User: The target is a DUF4019 domain-containing protein from an unclassified Pseudoxanthomonas, possibly just one domain of it.

Target sequence: MAAMRFIKAIERGQHGVLWDAASDAIRTSTPRDLFISSLAHRHHVLGRGLGRRWTAVRVDQPVRADRLPGTYALLEFSVSFGEGARHREMVTLRREEQGIWRLAGYGIRAA

Starting nanobody, numbered sequentially: QVQLQESGGGLVQAGGSLRLSCAASGNTSLIYLMGWYRQAPGKEREFVAAITKEGLTGYADSVKGRFTISRDNAKNTVYLQMNSLKPEDTAVYYCASDILIYWGQGTQVTVSS

Modelled complex:
């Protein structure tokens, strides 16, 4: 599962490698150093997730002009960190040519 | 859920200035990265500027020296000060948070010659 592979790489601190392999949706839209800083901050504040469960998936082809065209999947996970409450972890993937799913977005929120 | 509300767009003559605002509301405690993007008619969306919670910034080459991004963490608001505006800056400007997860509805900036 591509989404879990990306989450594991985030938790291992492989943030530069993730940017290099990301969709053009990220690489043309997020400076590399700000991408790395954002994921390092998430790691510092939250650490490794516990009890992660896949809770939702939505696939669409957005027609809005504010996104690169393509097929997108938004995946949501329920996860906890340390003793804290559950969080919602969101991973967006974009299907590139050749059918390869690449990282296109990431965010995390308290439940 | 996070909502992003842009404001400050409008019509301005070339050489003029505008200041855009993007206020984040809702579940904002973990928002770290916020940024501005723009799309002109018939063109692909492009990155304009972004800022982290600690104030680290990045800019597209086309706006360096003319645009300044800033943020007020207490208000969960980012600003884009746009100076020396050119007709090619005409676009809908969008705010986004996180790594491209939440987007605002956009605000129109029109620069007339």
């Amino acid at each position: 599962m591509a989404a879990m592979r990306f989450i594991k790489a985030i938790e291992r601190g492989q943030h530069g490698v993730l940017w290099d392999a990301a969709s053009d949706a990220i690489r043309t839209s997020t400076p590399r150093d700000l991408f790395i800083s954002s994921l390092a901050h998430r790691h510092h504040v939250l650490g490794r997730g516990l009890g992660r469960r896949w809770t939702a998936v939505r696939v669409d082809q957005p027609v809005r002009a504010d996104r690169l065209p393509g097929t997108y999947a938004l995946l949501e996970f329920s996860v906890s960190f340390g003793e804290g409450a559950r969080h919602r972890e969101m991973v967006t993937l974009r299907r590139e040519e050749q059918g390869i799913w690449r990282l296109a977005g990431y965010g995390i929120r308290a439940a | 859920q996070v909502q992003l509300q842009e404001s400050g767009g409008g019509l301005v003559q070339a050489g003029g200035s505008l200041r855009l605002s993007c206020a984040a509301s809702g579940n904002t405690s973990l928002i770290y990265l916020m940024g501005w993007y723009r799309q002109a008619p018939g063109k692909e969306r492009e990155f304009v500027a972004a800022i982290t919670k600690e104030g680290l910034t990045g800019y597209a080459d086309s706006v360096k020296g003319r645009f300044t991004i800033s943020r007020d963490n207490a208000k969960n608001t980012v600003y884009l000060q746009m100076n020396s505006l050119k007709p090619e800056d005409t676009a809908v400007y969008y705010c986004a948070s996180d790594i491209l997860i939440y987007w605002g509805q956009g605000t129109q900036v029109t620069v007339s010659s």

All structures and binding effects here are computed by a model, not measured.

The first candidate combines Tyr32→Arg, Glu54→Gly and Gly58→Ala in the binder. How does it fare?

Reply: Tyr32, in CDR1, hydrogen-bonds to target Ser37 and packs against Ser37, Ser38 and His41. In CDR2, Glu54 grazes target His41, and Gly58 grazes Pro31 and Leu34. The trio is predicted to impair binding severely. No reliable pose emerges, and no single substitution can be blamed.

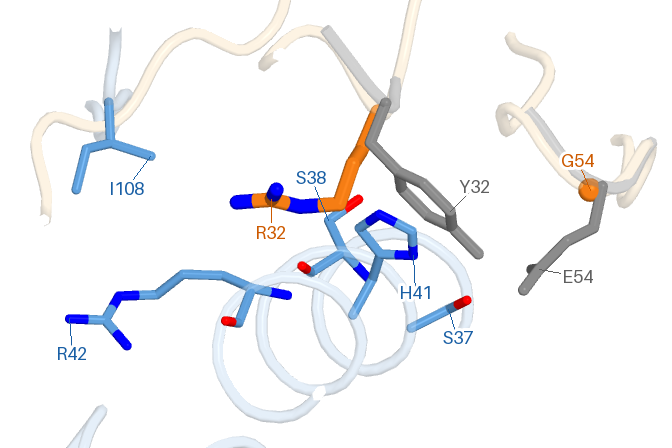
Tyr32→Arg and Glu54→Gly laid onto the earlier pose near target Ser37, Ser38 and His41, with old side chains gray, new ones orange and target residues blue. Here and below, any dashes link polar atoms that lie close in one sampled model; the description keeps to bonds found in a majority of the models.

User: What about Ser97→Asp in CDR3?

Reply: Ser97 only brushes target Arg109. The substitution is expected to hurt. Asp97 forms a salt bridge with Arg109, but binder Asn27 loses its hold on Arg109 and Ala110, which probably costs more than the charge pair gains.

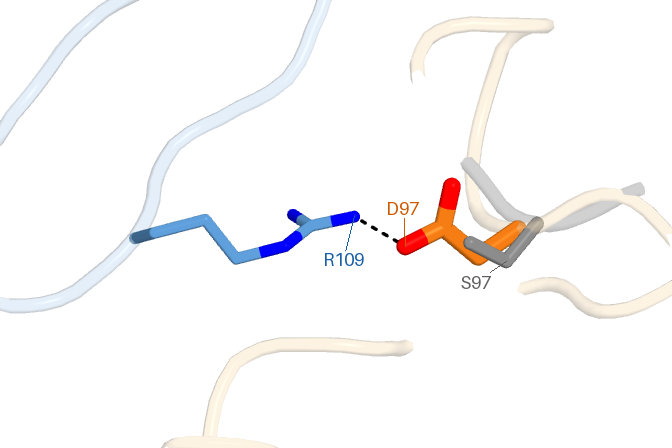
Ser97→Asp beside target Arg109.

User: And Leu33→Ile?

Reply: Leu33, in CDR1, rests on target Leu34. The modelled interface deteriorates sharply. Isoleucine still meets Leu34, and binder Trp103 gains target Asp66, but binder Ile31 leaves Arg109. Branching next to the backbone may shift the loop, though the contacts hardly explain so large a loss.

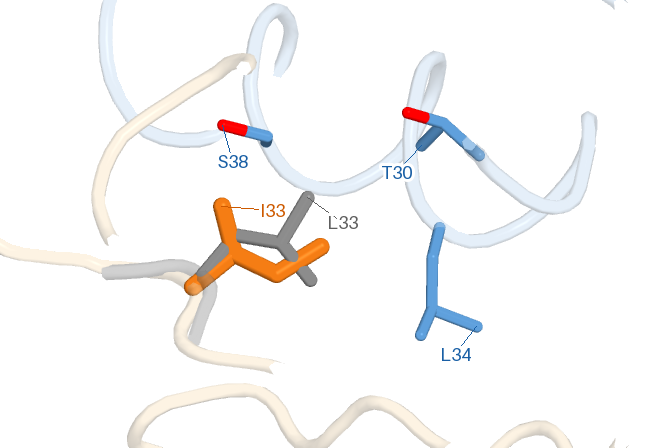
Leu33→Ile near target Thr30, Leu34 and Ser38.

User: What does Asn27→Arg do?

Reply: Asn27, also in CDR1, packs on target Arg109 and hydrogen-bonds with it and with the Ala110 backbone. Arginine is computed to be highly unfavorable. The model cannot place the binder with confidence, so the cause stays unclear.

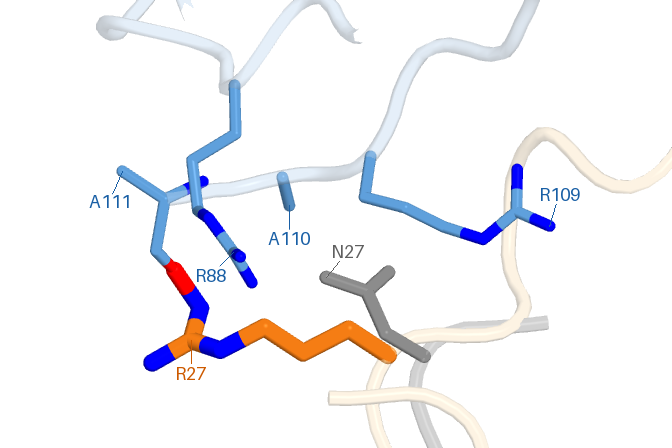
Asn27→Arg near target Arg109, Ala110 and Ala111.

User: Suppose Leu30→Trp, Ile31→Trp and Ile99→Val go in together.

Reply: In CDR1, Leu30 lies against target Ile108 and Arg109, and Ile31 against Arg109. Ile99, in CDR3, nestles among target Ile26, Phe35, Leu39 and Tyr106, and pairs backbone to backbone with Tyr106. This candidate is expected to hurt badly and has no dependable pose. The tryptophans may crowd CDR1, or valine may underfill its pocket.

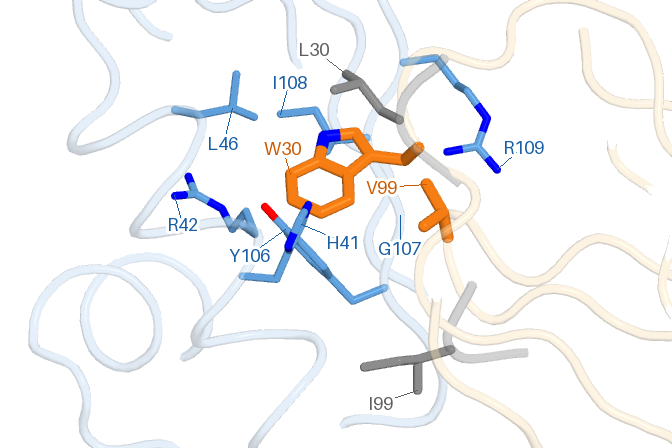
Ile99→Val and Leu30→Trp laid onto the earlier pose near target Tyr106, Ile108 and Arg109.

User: How about Tyr32→Ile?

Reply: It replaces the ring lying along target Ser37, Ser38 and His41. Predicted binding is essentially unchanged, so the starting design remains the incumbent. Ile32 packs on target Ser38 and Arg42, binder Glu54 bonds to His41, and binder Leu30 reaches His87. Meanwhile binder Val2, Asn27 and Ile31 give up contacts with Arg109. The gains and losses seem to cancel.

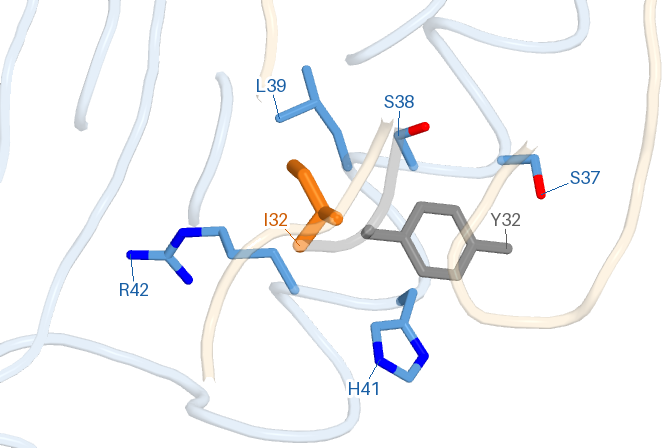
Tyr32→Ile near target Ser37, Ser38, His41 and Arg42.

User: What happens with Leu56→Trp?

Reply: Leu56, in CDR2, packs against target Leu34. Tryptophan is predicted to impair binding greatly. It sits on target Ser37 instead, and binder Tyr32 loses its hydrogen bond to that serine. The ring is probably too bulky to keep the leucine's hydrophobic contact.

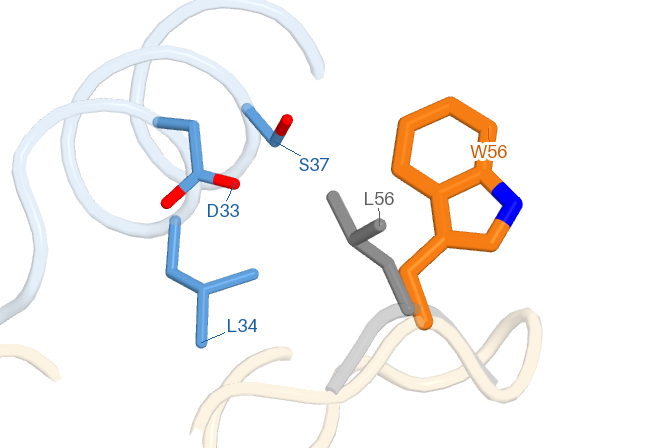
Leu56→Trp near target Asp33, Leu34 and Ser37.

User: And Glu54→Asp?

Reply: Glu54 makes only glancing contact with target His41. The modelled interface improves, and this candidate becomes the incumbent. Asp54 keeps the charge on a shorter side chain and has no persistent contact with the target, so the contacts do not account for the gain.

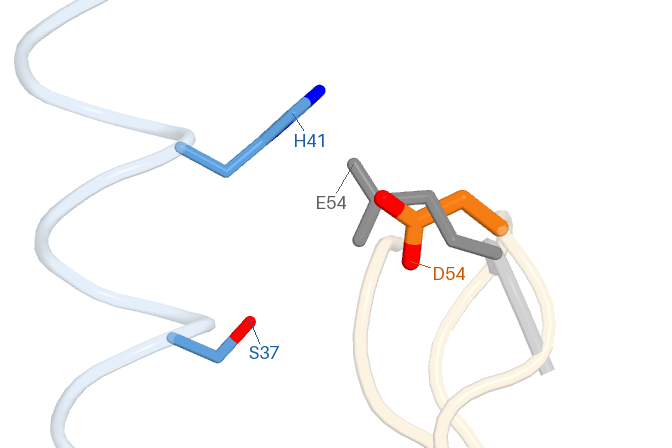
Glu54→Asp near target Ser37 and His41.

User: With Asp54 in place, what about Leu33→Gln, Asp98→Tyr and Leu100→Tyr?

Reply: Leu33 touches target Leu34, while in CDR3 Asp98 lies on target Gly107 and Leu100 on Ile26 and Ser29. The combination is computed to be strongly unfavorable. Gln33 keeps Leu34 and bonds to target Ser38, Tyr98 meets Ser38 and Tyr106, and Tyr100 moves to Leu46, His87 and Ile108. Binder Asn27 and Leu30 come off Arg109. CDR3 appears to sit differently, and its new contacts may not replace the original fit.

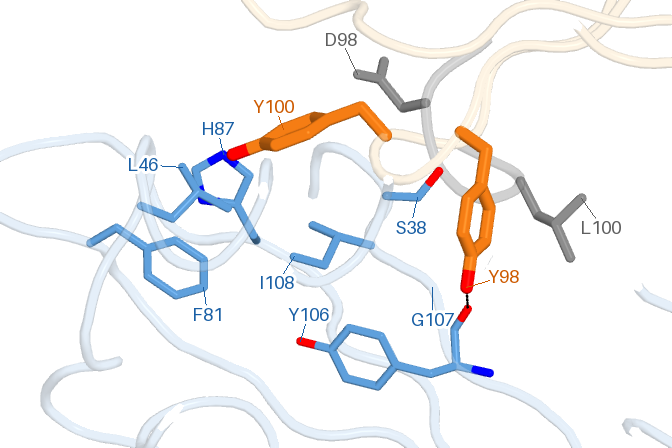
Leu100→Tyr and Asp98→Tyr near target Leu46, His87 and Tyr106, with the old binder laid onto the new pose.

User: What about Leu100→Ile alone?

Reply: Leu100 spans target Ile26 and Ser29. The swap is expected to hurt considerably. Ile100 keeps Ile26 but no longer packs on Ser29, suggesting that shape matters here as well as hydrophobicity.

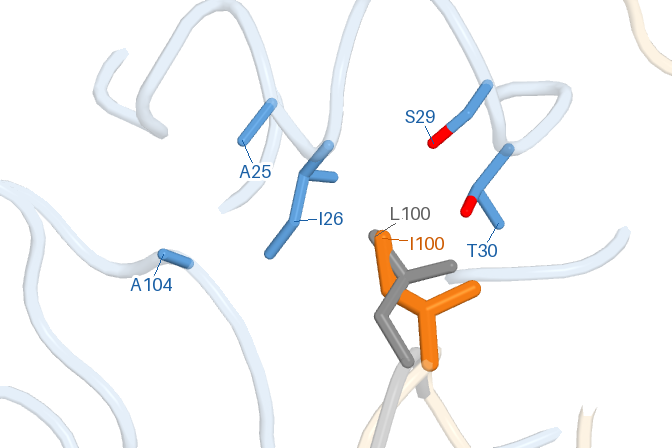
Leu100→Ile near target Ile26 and Ser29.

User: How does Asn27→Ile fare?

Reply: In the incumbent, Asn27 packs on target Arg109 and hydrogen-bonds to the Ala110 backbone. The modelled interface deteriorates markedly. Ile27 packs on Ala110 and bonds to Arg109 through its own backbone, and binder Gln1 gains a bond to target Arg88. A purely nonpolar side chain cannot bond to the target's exposed backbone, which may be the cost.

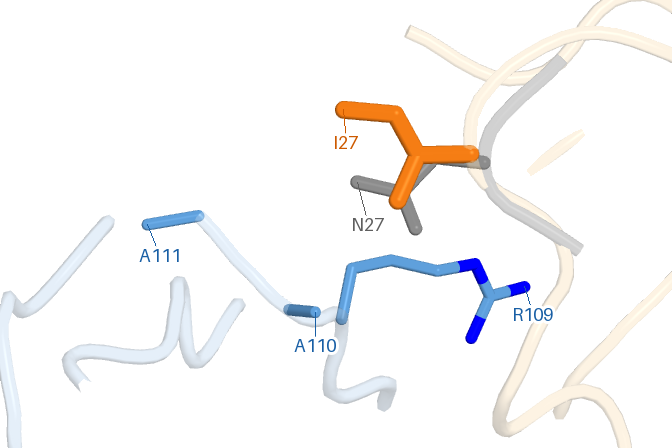
Asn27→Ile beside target Arg109, Ala110 and Ala111.

User: And Ile99→Gln?

Reply: Ile99 fills the pocket formed by target Ile26, Phe35, Leu39 and Tyr106. Glutamine is predicted to impair binding drastically, leaving no trustworthy pose. Burying a polar amide among those hydrophobic residues is probably costly.

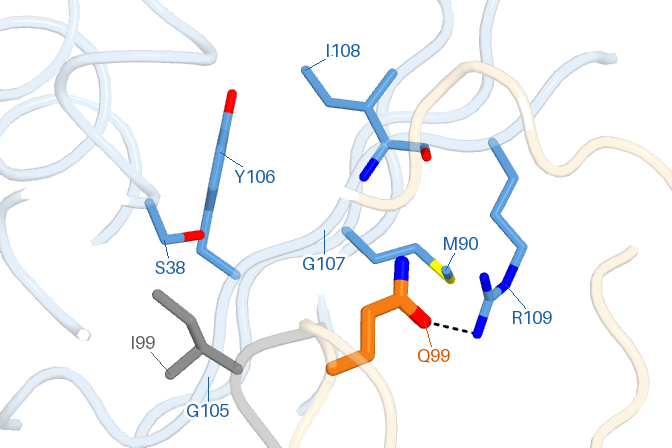
Ile99→Gln near target Gly105, Tyr106 and Gly107.

User: What does Leu100→Gly do?

Reply: It removes the side chain resting on target Ile26 and Ser29. This is computed to be very unfavorable. Gly100 merely skims target Ala104, and binder Ile99 stops packing on Tyr106. Lost bulk and a more flexible backbone likely loosen the neighboring residue too.

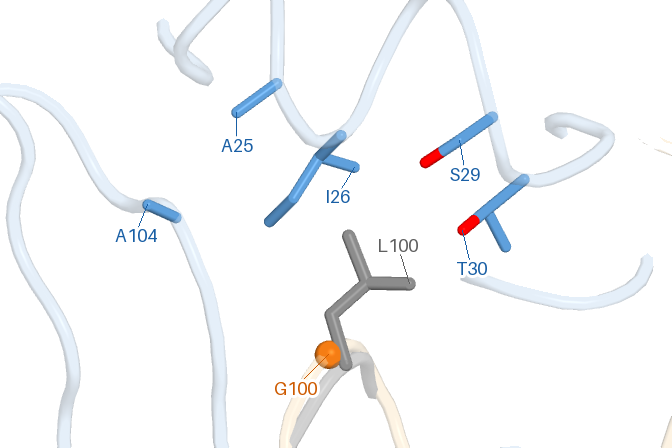
Leu100→Gly near target Ile26, Ser29 and Ala104.

User: How about Ile99→Leu?

Reply: Ile99 contacts target Ile26, Phe35, Leu39 and Tyr106. Leucine is expected to hurt, though less than glutamine. It keeps the backbone pairing and most of the pocket but misses Ile26, and binder Asn27 stops packing on Arg109. The pocket seems to prefer isoleucine's branching.

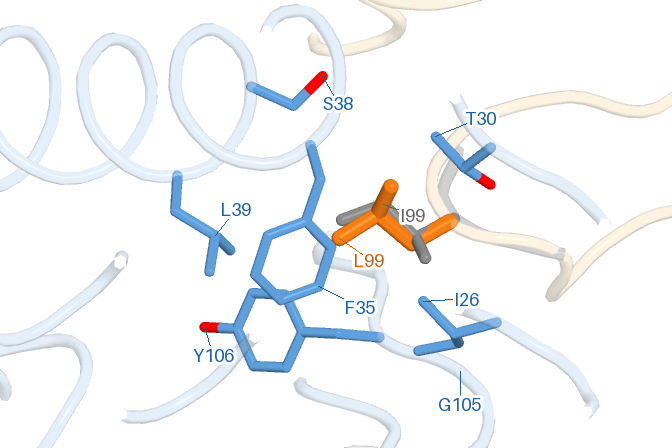
Ile99→Leu among target Ile26, Phe35, Leu39 and Tyr106.

User: And Leu33→Ser?

Reply: Leu33 covers target Leu34. With serine the modelled interface deteriorates steeply, and the binder's placement becomes uncertain. Together with the isoleucine result, this suggests that the site needs leucine's particular hydrophobic shape.

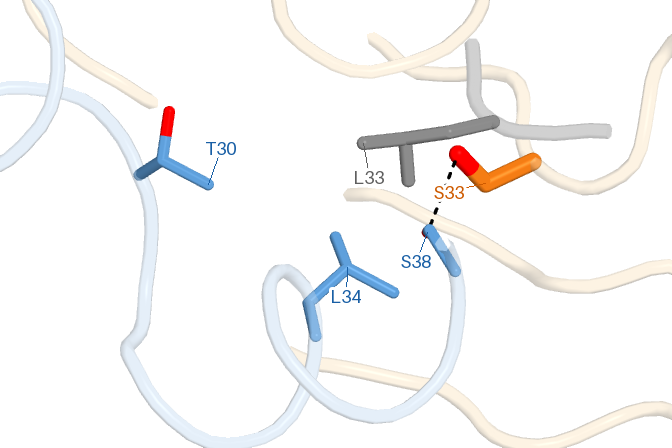
Leu33→Ser near target Thr30, Leu34 and Ser38.

User: What about Asn27→Lys, Leu30→Ile and Tyr32→Met together?

Reply: Asn27 touches target Arg109 and Ala110, Leu30 touches Ile108 and Arg109, and Tyr32 touches Ser37, Ser38 and His41. The set is predicted to improve binding and becomes the incumbent, retaining Asp54.

Lys27 pairs backbones with target Ala110, packs on Ala110 and Ala111, and bonds to the Ala111 backbone. Ile30 moves onto target Arg42 and Leu46, while binder Ser29 takes over Ile108 and Arg109. Met32 packs on target Ser38, Arg42 and Tyr106, with its backbone bonded to Ser38. CDR1 seems to spread more fully across the target's helix and strand, but no substitution can be credited individually.

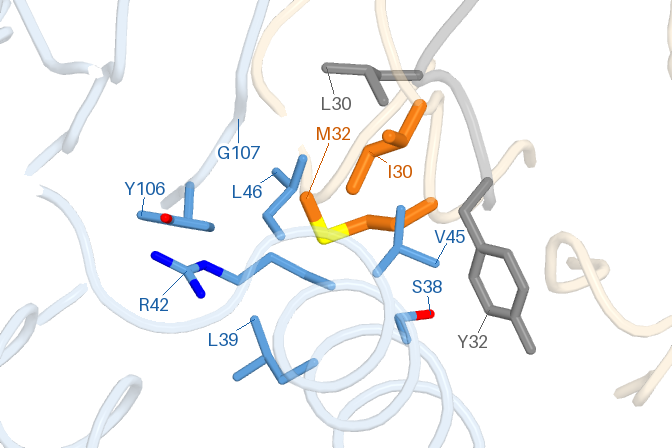
Tyr32→Met and Leu30→Ile near target Ser38, Arg42, Leu46 and Tyr106.

User: On that incumbent, what does Ile99→Tyr do?

Reply: Ile99 still sits among target Ile26, Phe35, Leu39 and Tyr106. Tyrosine is computed to be deeply unfavorable, with no credible pose. Its ring is probably too large for the pocket.

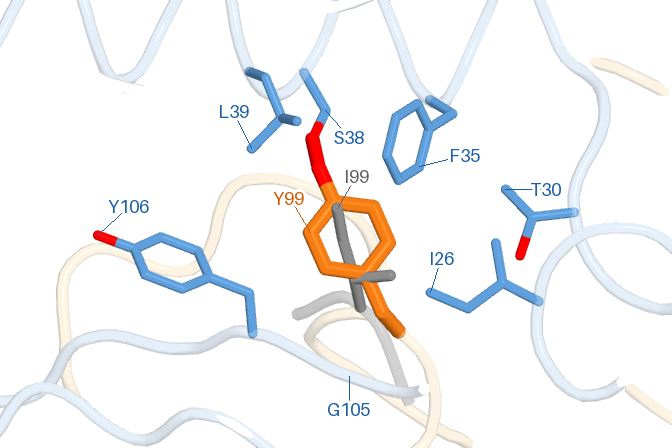
Ile99→Tyr near target Ile26, Phe35, Leu39 and Tyr106.

User: Which design is best overall, and what does this target want?

Reply: The best carries Asn27→Lys, Leu30→Ile, Tyr32→Met and Glu54→Asp. Its interface is confidently modelled, and its predicted binding is far better than the starting design's.

Final sequence: QVQLQESGGGLVQAGGSLRLSCAASGKTSIIMLMGWYRQAPGKEREFVAAITKDGLTGYADSVKGRFTISRDNAKNTVYLQMNSLKPEDTAVYYCASDILIYWGQGTQVTVSS

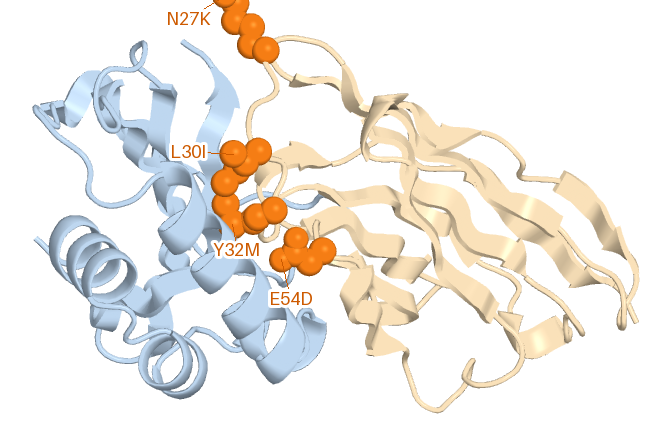
The final complex, with the target pale blue, the binder pale orange and side chains that differ from the start as orange spheres.

The predictions favor a precisely shaped aliphatic core: binder Ile99 in the target's Ile26, Phe35, Leu39 and Tyr106 pocket, Leu100 on target Ile26 and Ser29, and Leu33 and Leu56 on target Leu34. Binder Ile101 and Tyr102 also cover target Met90, and framework Tyr37, Arg45 and Phe47 meet target Ser29, Asp66 and Pro31, though none of these is varied.

CDR1 offers more room for change. The predictions favor Lys27, Ile30 and Met32 as a set, with a side chain at 27 that bonds to the target's terminal backbone and hydrophobic ones at 30 and 32 against its helix. At the edge of the interface, they prefer Asp54 to glutamate.

They disfavor polar, tiny or aromatic replacements in the core, even leucine and isoleucine swaps there, along with arginine or isoleucine at 27 and a salt bridge from position 97 that comes at the expense of CDR1's contacts.